# Tuning an antibody Fv against a bacterial hydrolase

The target is a metal-dependent hydrolase from Bacteroidota, or possibly one domain of it.

Target sequence: MNEKDQYPIGRYKENLELHQQMQQQWIATIASLPFRIKEEAQSLTQLQLDTPYRENGWTVRQVIHHLADSNINCFARIKFALTEENPSIKPFAEKPWADLFDAKLTDIEPSLKILEGIHERWVALLENLEEKDWQKSFFHPELQKNQTIAQAMDKYSWHCKHHLAHIVNTKEKMGWN

Starting Fv, numbered sequentially along each chain: VH: QVQLVQSGGGVVQPGRSLKLSCLASGYTYKLFYLNWVKQRPGRGLEWIGRIRLSSGIIHYNQDFKDRFTISRDKSKNTLYLQMNSLRPEDTAVYYCARHLYLDFDDWGQGTLVTVSS VL: DIQMTQSPSTLSASVGDRVTITCKASENISNYLSWYQQKPGKAPKLLIYGASKLQTGVPSRFSGSGSGTDFTLTISSLQPDDFATYYCGQSLLKSGTFGQGTKVEVK

Structure prediction before any mutation:
């Protein structure tokens, strides 16, 4: 297995110290992702979209739909953390979700629209948080851990960059410009 | 084609006001900041402030906040800089610039403002 | 406000020279620093983002390094097209600031 193809920007490493300064980086990543995905993917043909980003991996189509699914869930978890006391969230099964009809065979345009809409609201929400809000948390029952909004944003910012890199690197390897 | 197209400059007397415009032509995505940057003749770049086109959140350089106001017309994809109580040191080229991530990756052509009697 | 201090203010160089420009931030900005090139009568152009990443279309003779408070722009072999003014800048923490600029001119 080629680890570089699977983890083109490295594996996520939990940051032991999350600084206030990082909030602007996380917000900038979320704010820019829908544009960057659209820029990279909107002109791809159906054959190109159905190309796996690595051997035995998801297709580019599945990666894009996965980003929409993942970011819907993260946005909801953040809102639960803001409105409830450390609520338990429901994990979602990424691989089974990516194998559903709407992820495997559907055009990417609906997920590009989802990303634009969710990210617009997500950015507005984050930019109006008070410092104490970033420390509010939810409980992840699969991981048996609490995660603060700050910790979730650090992970999801990496996750956005991670999957963007899958698309970019596939285009490079295949010579699609 | 996306580009930032500026207008509204000119020659104006001290104490007067002027409003600059920056059209984000071809921009349908609104989650970026648009910024104003001042450059006096023979001098460096000074950041005035920015607005996130989608939400309307504004951040100012404190040196400009008392006399300059940033606004936008979301329906026209247009950024404005209202400059009041103009002084000779406000004579400059004013740039609008897009800041999609953490860098100014797209710039308008600049608008000259001359403040003189 | 984050202050950005560039050095030197003016630099005289010849084609083929290695040129180094430094930028110092008044507080830790991690790697969130960009470098811009500006020619007379033109808008600035982004060269380097994230301290070290080349913008698309920028020649490989340009490179950036540094993190935290101290950053460097290097032109490995100066070309005629590189005589210009260079600025560092950042837009972290709800503010943007630029260094005062470094003019690279013909020796």
């Amino acid at each position: 297995m080629n680890e570089k193809d699977q983890y083109p920007i490295g594996r996520y490493k939990e940051n032991l110290e999350l600084h206030q300064q990082m909030q602007q980086q996380w917000i900038a990543t979320i704010a820019s992702l829908p544009f960057r995905i659209k820029e990279e993917a909107q002109s791809l043909t159906q054959l190109q979209l159905d190309t796996p980003y690595r051997e035995n991996g998801w297709t580019v189509r599945q990666v894009i739909h996965h980003l929409a699914d993942s970011n819907i869930n993260c946005f909801a978890r953040i809102k639960f953390a803001l409105t409830e006391e450390n609520p338990s969230i429901k994990p979602f099964a990424e691989k089974p979700w990516a194998d559903l009809f709407d992820a495997k065979l559907t055009d990417i345009e609906p997920s590009l629209k989802i990303l634009e809409g969710i990210h617009e609201r997500w950015v507005a929400l984050l930019e109006n948080l008070e410092e104490k809000d970033w420390q509010k948390s939810f409980f992840h029952p699969e991981l048996q851990k609490n995660q603060t909004i700050a910790q979730a944003m650090d992970k999801y910012s990496w996750h956005c960059k991670h999957h963007l890199a899958h698309i970019v690197n596939t285009k490079e390897k295949m010579g699609w410009n | 084609q996306v580009q930032l197209v500026q207008s509204g400059g000119g020659v104006v007397q001290p104490g007067r006001s002027l409003k600059l415009s920056c059209l984000a032509s071809g921009y349908t995505y609104k989650l970026f900041y648009l910024n104003w940057v001042k450059q006096r003749p023979g001098r460096g770049l000074e950041w005035i402030g920015r607005i996130r086109l989608s939400s309307g959140i504004i951040h100012y350089n404190q040196d400009f906040k008392d006399r300059f106001t940033i606004s936008r017309d979301k329906s026209k994809n247009t950024l404005y800089l209202q400059m009041n109580s103009l002084r000779p040191e406000d004579t400059a080229v004013y740039y609008c610039a897009r800041h999609l991530y953490l860098d100014f990756d797209d710039w308008g052509q600049g608008t000259l403002v001359t403040v003189s009697s | 406000d984050i202050q950005m201090t560039q050095s030197p203010s003016t630099l005289s160089a010849s084609v083929g020279d290695r040129v180094t420009i430094t930028c110092k931030a008044s507080e830790n900005i991690s790697n969130y620093l960009s470098w811009y090139q500006q020619k007379p009568g033109k808008a600035p152009k982004l060269l380097i983002y994230g301290a070290s990443k080349l913008q698309t279309g920028v020649p490989s003779r340009f490179s950036g390094s540094g993190s935290g408070t101290d950053f460097t722009l290097t032109i490995s072999s100066l070309q005629p097209d590189d005589f210009a003014t260079y600025y560092c800048g950042q837009s972290l923490l709800k503010s943007g600031t630029f260094g005062q600029g470094t003019k690279v001119e013909v020796k």

All structures and binding effects here are model predictions, and experiments might show something different.

## Round 1: H:L31F/H:S55D/H:Y101F

Carrying H:L31F/H:S55D/H:Y101F, the Fv was predicted to bind far more weakly than the parent sequence, meaning the best design so far. (H: and L: mark the binder's heavy and light chains, and unprefixed residues belong to the target.)

In the parent, H:Leu31 of CDR-H1 nestled against Ala31, His119, Glu120 and Val123. H:Ser55 of CDR-H2 grazed Glu127, and H:Tyr101 of CDR-H3 lay against Ala28 and Thr29. The variant could not be placed reliably on the target, so its contacts were unknown. Added bulk at H:31, an acid near Glu127 or the missing tyrosine hydroxyl could each have contributed.

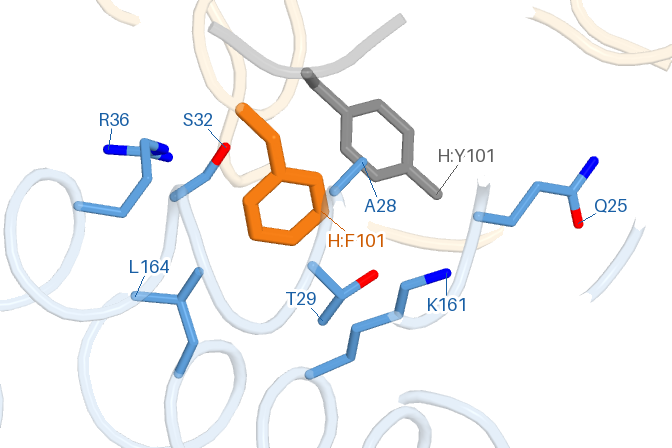
H:Y101F near Ala28 and Thr29, with the old side chain in gray, the new one in orange and target residues in blue. The close-ups each come from a single predicted structure, whose polar contacts are dashed; only those that persist from model to model count as bonds in the text.

## Round 2: H:S54R/H:S55K/H:R98L

When H:S54R/H:S55K/H:R98L was introduced, predicted binding declined sharply. H:Ser54 had rested against Glu120, while H:Ser55 and H:Arg98 had only brushed Glu127 and Phe35, respectively. No dependable binding mode remained.

Positive charges near glutamates look attractive, but long side chains need room that a serine site may lack. Removing the arginine at the base of CDR-H3 could equally have disturbed that loop.

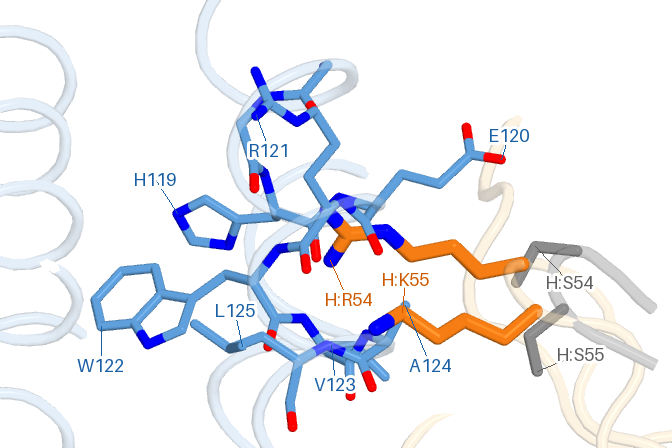
H:S54R and H:S55K laid onto the parent's pose, near Glu120 and Val123.

## Round 3: H:L102P

Adding H:L102P was expected to make binding much weaker. H:Leu102 had covered Ala28, a small hydrophobic surface well suited to leucine, and the variant had no well-defined position on the target. Proline has less reach and restricts the backbone, so it may have both uncovered the alanine and reshaped CDR-H3.

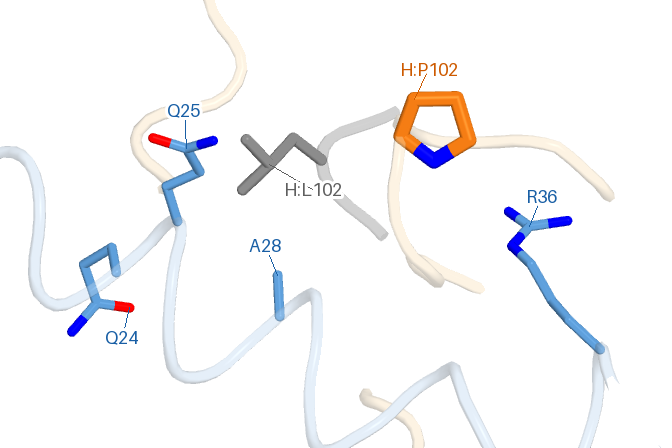
H:L102P laid onto the parent's pose, near Ala28 and Gln25.

## Round 4: H:I57V

H:I57V was predicted to weaken binding greatly. H:Ile57 of CDR-H2 had leaned on Glu127, and with valine the complex could no longer be modelled with confidence. Valine is just one carbon smaller, which suggests that reach mattered here, although the old contact hardly explains so large an effect.

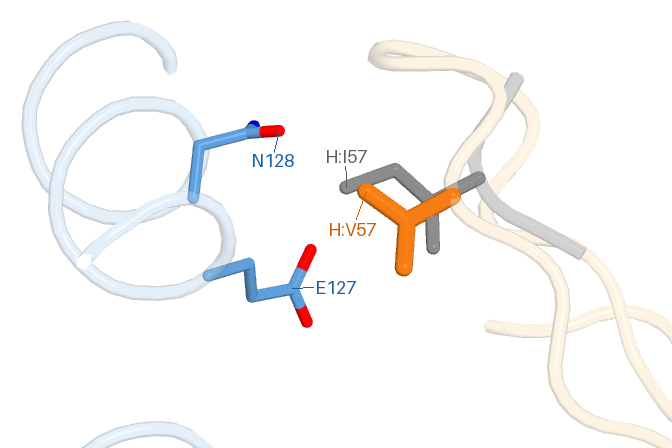
H:I57V beside Glu127 and Asn128.

## Round 5: H:S55F/H:I57S/H:Y101L

The binder was modified through H:S55F/H:I57S/H:Y101L, and its computed affinity fell steeply. These substitutions put a large ring at the edge of Glu127, shortened the side chain lying against that glutamate, and removed the aromatic ring over Ala28 and Thr29. No reliable complex emerged. The result fitted a need for reach at H:57, but the three effects could not be separated.

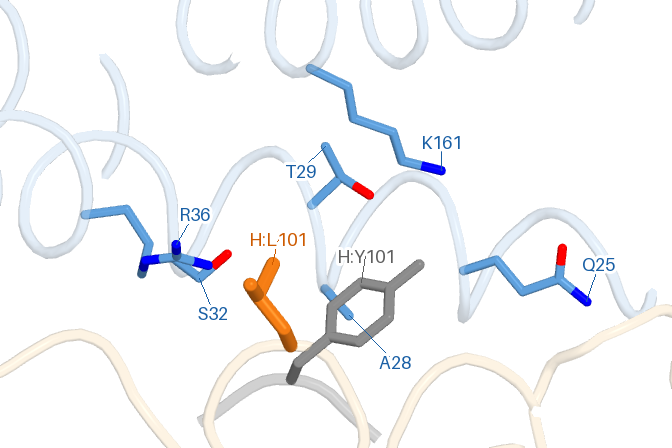
H:Y101L near Ala28 and Thr29.

## Round 6: H:R52L

With H:R52L, the Fv was predicted to be a far weaker binder than the parent sequence. H:Arg52 of CDR-H2 had lain along Val123 and Glu127 and formed a salt bridge with the latter. Leucine keeps some hydrophobic character but cannot pair with a carboxylate. The variant's placement was uncertain, plausibly because that charge pair had helped anchor the loop.

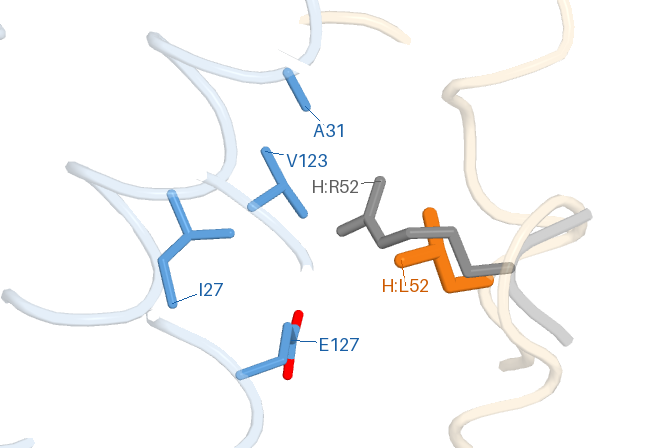
H:R52L near Val123 and Glu127.

## Round 7: H:R50Q/L:L92S/L:L93E

On introducing H:R50Q/L:L92S/L:L93E, modelled binding dropped heavily. H:Arg50 had grazed Gln24. In CDR-L3, L:Leu92 had lightly touched Gln21 and Gln24, while L:Leu93 sat against Gln21.

The variant yielded no trustworthy complex. It had traded two leucines for polar residues and become more negative, and these modest contacts did not reveal which change mattered.

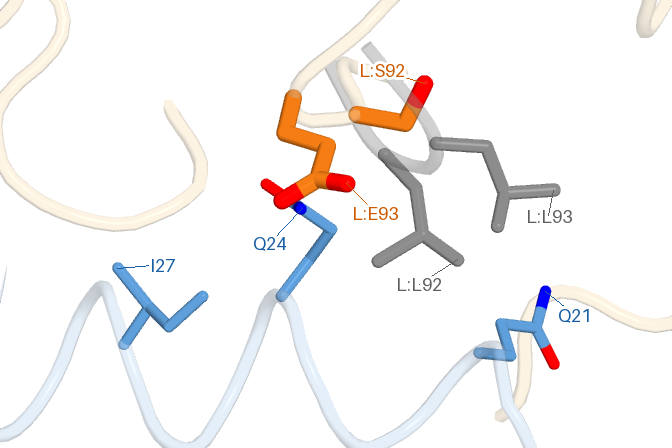
L:L93E and L:L92S laid onto the parent's pose, near Gln21 and Gln24.

## Round 8: H:L31F

Adding H:L31F alone was expected to loosen binding considerably. The leucine had fitted among Ala31, His119, Glu120 and Val123, whereas the phenylalanine variant found no convincing fit. A rigid ring was probably too bulky for this site between helical segments. This substitution would have sufficed to explain round 1, though that did not show its partners there to be harmless.

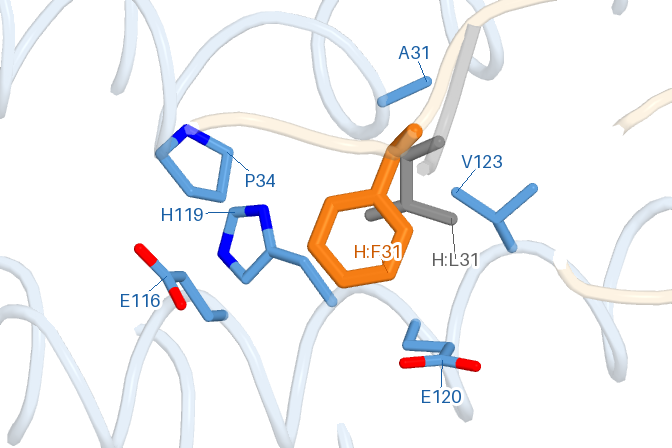
H:L31F laid onto the parent's pose, among Ala31, His119, Glu120 and Val123.

## Round 9: H:I57V/H:L100V/L:L93I

The combination H:I57V/H:L100V/L:L93I was predicted to weaken binding severely. The original residues had contacted Glu127 (H:Ile57), Ser32 and Phe35 (H:Leu100), and Gln21 (L:Leu93). All the replacements were conservative, yet the binding mode became uncertain. Because H:I57V had been very costly alone, little could be concluded about the other two.

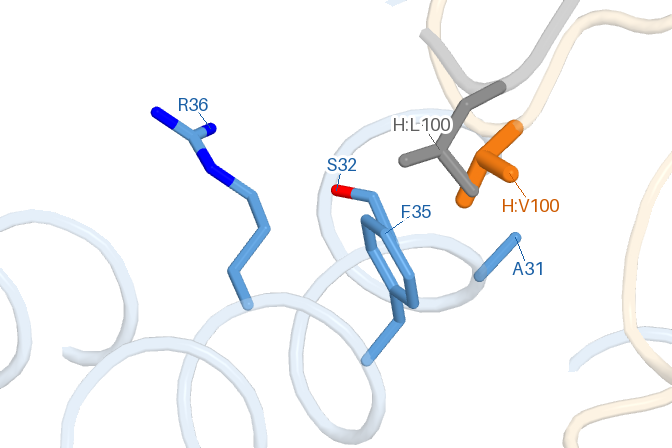
H:L100V near Ser32 and Phe35.

## Round 10: H:L100Y

The substitution H:L100Y was made in CDR-H3, and predicted affinity fell a long way. Leucine had supplied a compact nonpolar surface against Ser32 and Phe35. Tyrosine might seem a natural partner for Phe35, but the variant could not be positioned with confidence. Its longer, flatter side chain may have matched the available space poorly.

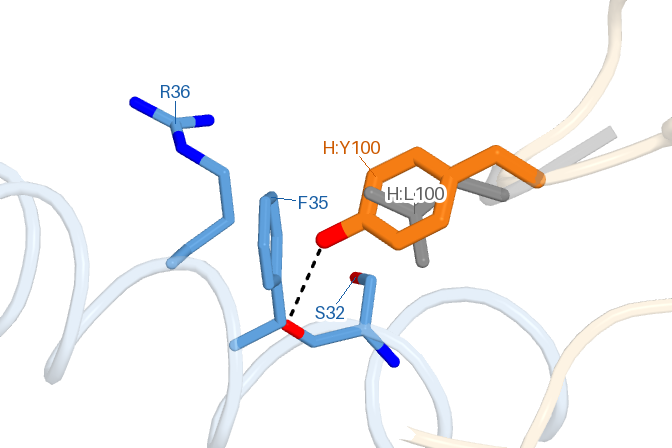
H:L100Y near Ser32, Phe35 and Arg36.

## Round 11: L:L93S

Carrying L:L93S, the Fv was predicted to bind more strongly, and it became the new parent sequence. L:Leu93 had rested on Gln21, whereas serine made no persistent target contact, so no new interaction explained the gain. A small polar residue may simply have suited this glutamine-rich edge better than leucine did.

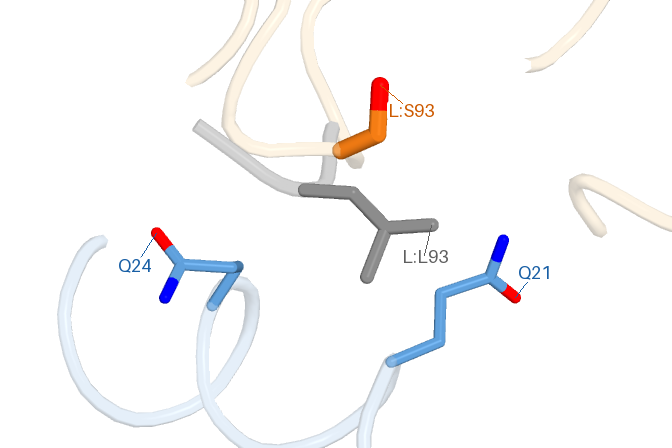
L:L93S near Gln21 and Gln24.

## Round 12: H:I57R

When H:I57R was introduced into the new parent, computed binding declined. Arginine kept the contact that isoleucine had made with Glu127 and added a hydrogen bond to its backbone, but no salt bridge. The cost of ordering a flexible, charged side chain close to H:Arg52 may have outweighed that bond. Together with round 4, this suggested that H:57 needed nonpolar bulk as well as reach.

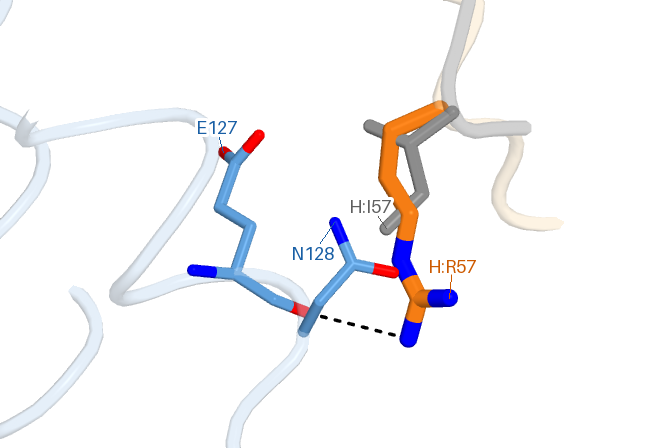
H:I57R beside Glu127 and Asn128.

## Round 13: H:L102V

Adding H:L102V was expected to make binding far weaker. As with proline, replacing the leucine over Ala28 left no reliable complex. Both replacements are shorter than leucine and more restrictive near the backbone, so either lost reach or an altered loop shape could account for both results.

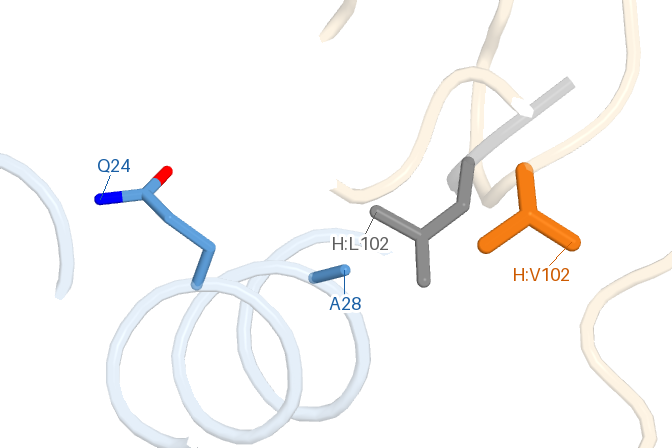
H:L102V near Ala28 and Gln24.

## Round 14: H:H99Q

H:H99Q was predicted to strengthen binding greatly, and it joined L:L93S in the parent sequence. Neither histidine nor glutamine at this CDR-H3 position made lasting contact with the target, and elsewhere L:Tyr32 lost its hydrogen bond to Gln25. The contacts therefore did not explain the improvement. Glutamine may have better supported the loop that presents H:Leu100, H:Tyr101 and H:Leu102.

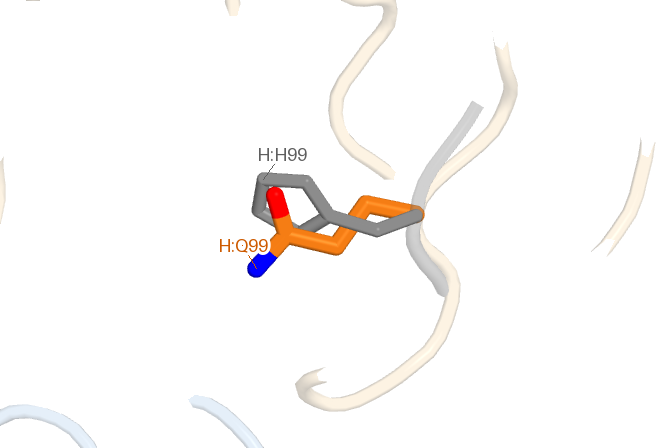
H:H99Q, with no target residue close enough to be drawn.

## Round 15: L:L92T

The binder was modified through L:L92T, and its modelled affinity fell markedly. In the current parent, L:Leu92 lay against Gln21, whereas the shorter threonine only skimmed Gln24. The framework residue H:Lys74 also lost a salt bridge with Glu120. A change so far from the substitution suggested that the whole Fv had shifted slightly on the target.

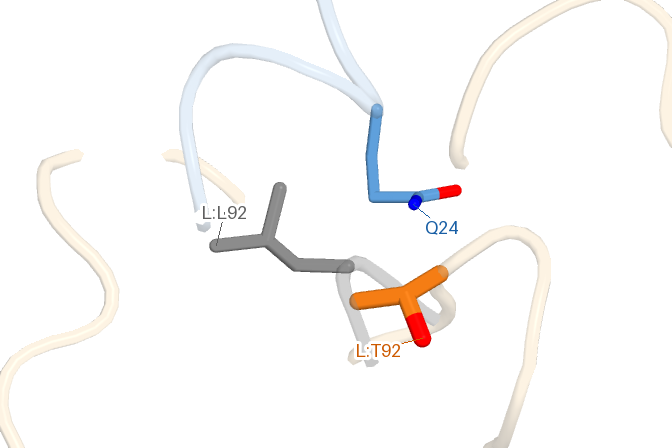
L:L92T near Gln24, with the parent laid onto the variant's pose.

## Round 16: H:I57F/H:I58K/L:Y32D

With H:I57F/H:I58K/L:Y32D, the Fv was predicted to be a stronger binder, and all three substitutions were kept. H:Phe57 retained the contact with Glu127 and extended it to Asn128. H:Lys58, like the isoleucine before it, had no sustained target contact. In CDR-L1, L:Asp32 only brushed Gln25, against which the tyrosine had rested. Gln24 also lost a hydrogen bond from H:Arg50 and a contact with L:Lys94.

The wider coverage by phenylalanine fitted the apparent preference for nonpolar bulk at H:57, but no substitution here was tested alone, so none could be given the credit.

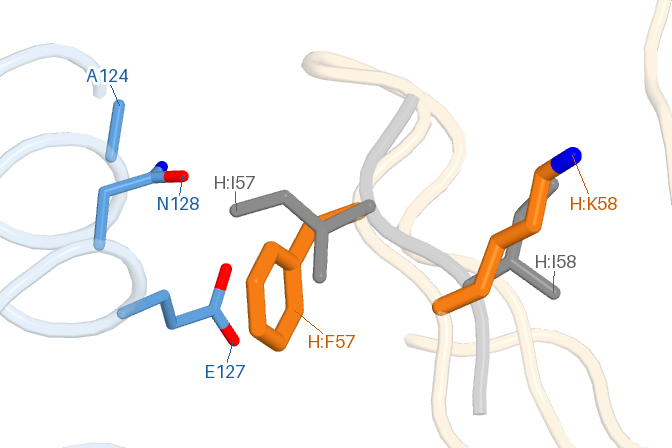
H:I57F and H:I58K near Ala124, Glu127 and Asn128.

## The best design

The best design carried H:I57F/H:I58K/H:H99Q/L:Y32D/L:L93S. It was predicted to bind far better than the starting Fv, with a confidently modelled interface.

Final sequence: VH: QVQLVQSGGGVVQPGRSLKLSCLASGYTYKLFYLNWVKQRPGRGLEWIGRIRLSSGFKHYNQDFKDRFTISRDKSKNTLYLQMNSLRPEDTAVYYCARQLYLDFDDWGQGTLVTVSS VL: DIQMTQSPSTLSASVGDRVTITCKASENISNDLSWYQQKPGKAPKLLIYGASKLQTGVPSRFSGSGSGTDFTLTISSLQPDDFATYYCGQSLSKSGTFGQGTKVEVK

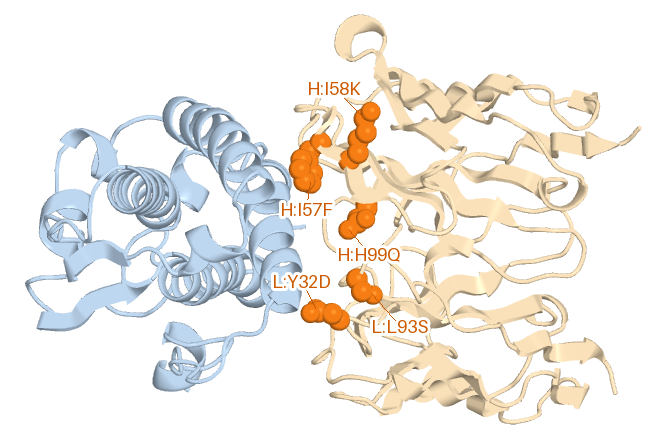
The final complex, with the target in pale blue, the binder in pale orange and side chains that differ from the start as orange spheres.

## What this target wants from a binder

The predictions favored a heavy-chain grip on two helical stretches. Along the first, H:Leu102 covered Ala28, H:Tyr101 met Ala28 and Thr29, and H:Leu100 met Ser32 and Phe35. H:Tyr29 contacted Pro34 and Phe35 and hydrogen-bonded to the Ala31 backbone. H:Leu31 spanned both stretches.

Along the second, Glu127 received a salt bridge from H:Arg52, a hydrogen bond from H:Tyr33 and nonpolar cover from H:Phe57. Glu120 lay against H:Ser54 and paired with H:Lys74. The light chain held the edge, with L:Leu92 on Gln25 and the L:Asn28 backbone hydrogen-bonded to Gln21.

The models favored leucine at H:31, H:100, H:102 and L:92, arginine at H:52, and a sizeable nonpolar residue at H:57. Just outside the contact surface, they preferred glutamine at H:99 and serine at L:93. They argued against aromatic rings at H:31 or H:100, shorter side chains at H:57, H:102 or L:92, removing the charge at H:52, and adding arginine at H:57 merely because a glutamate lay nearby.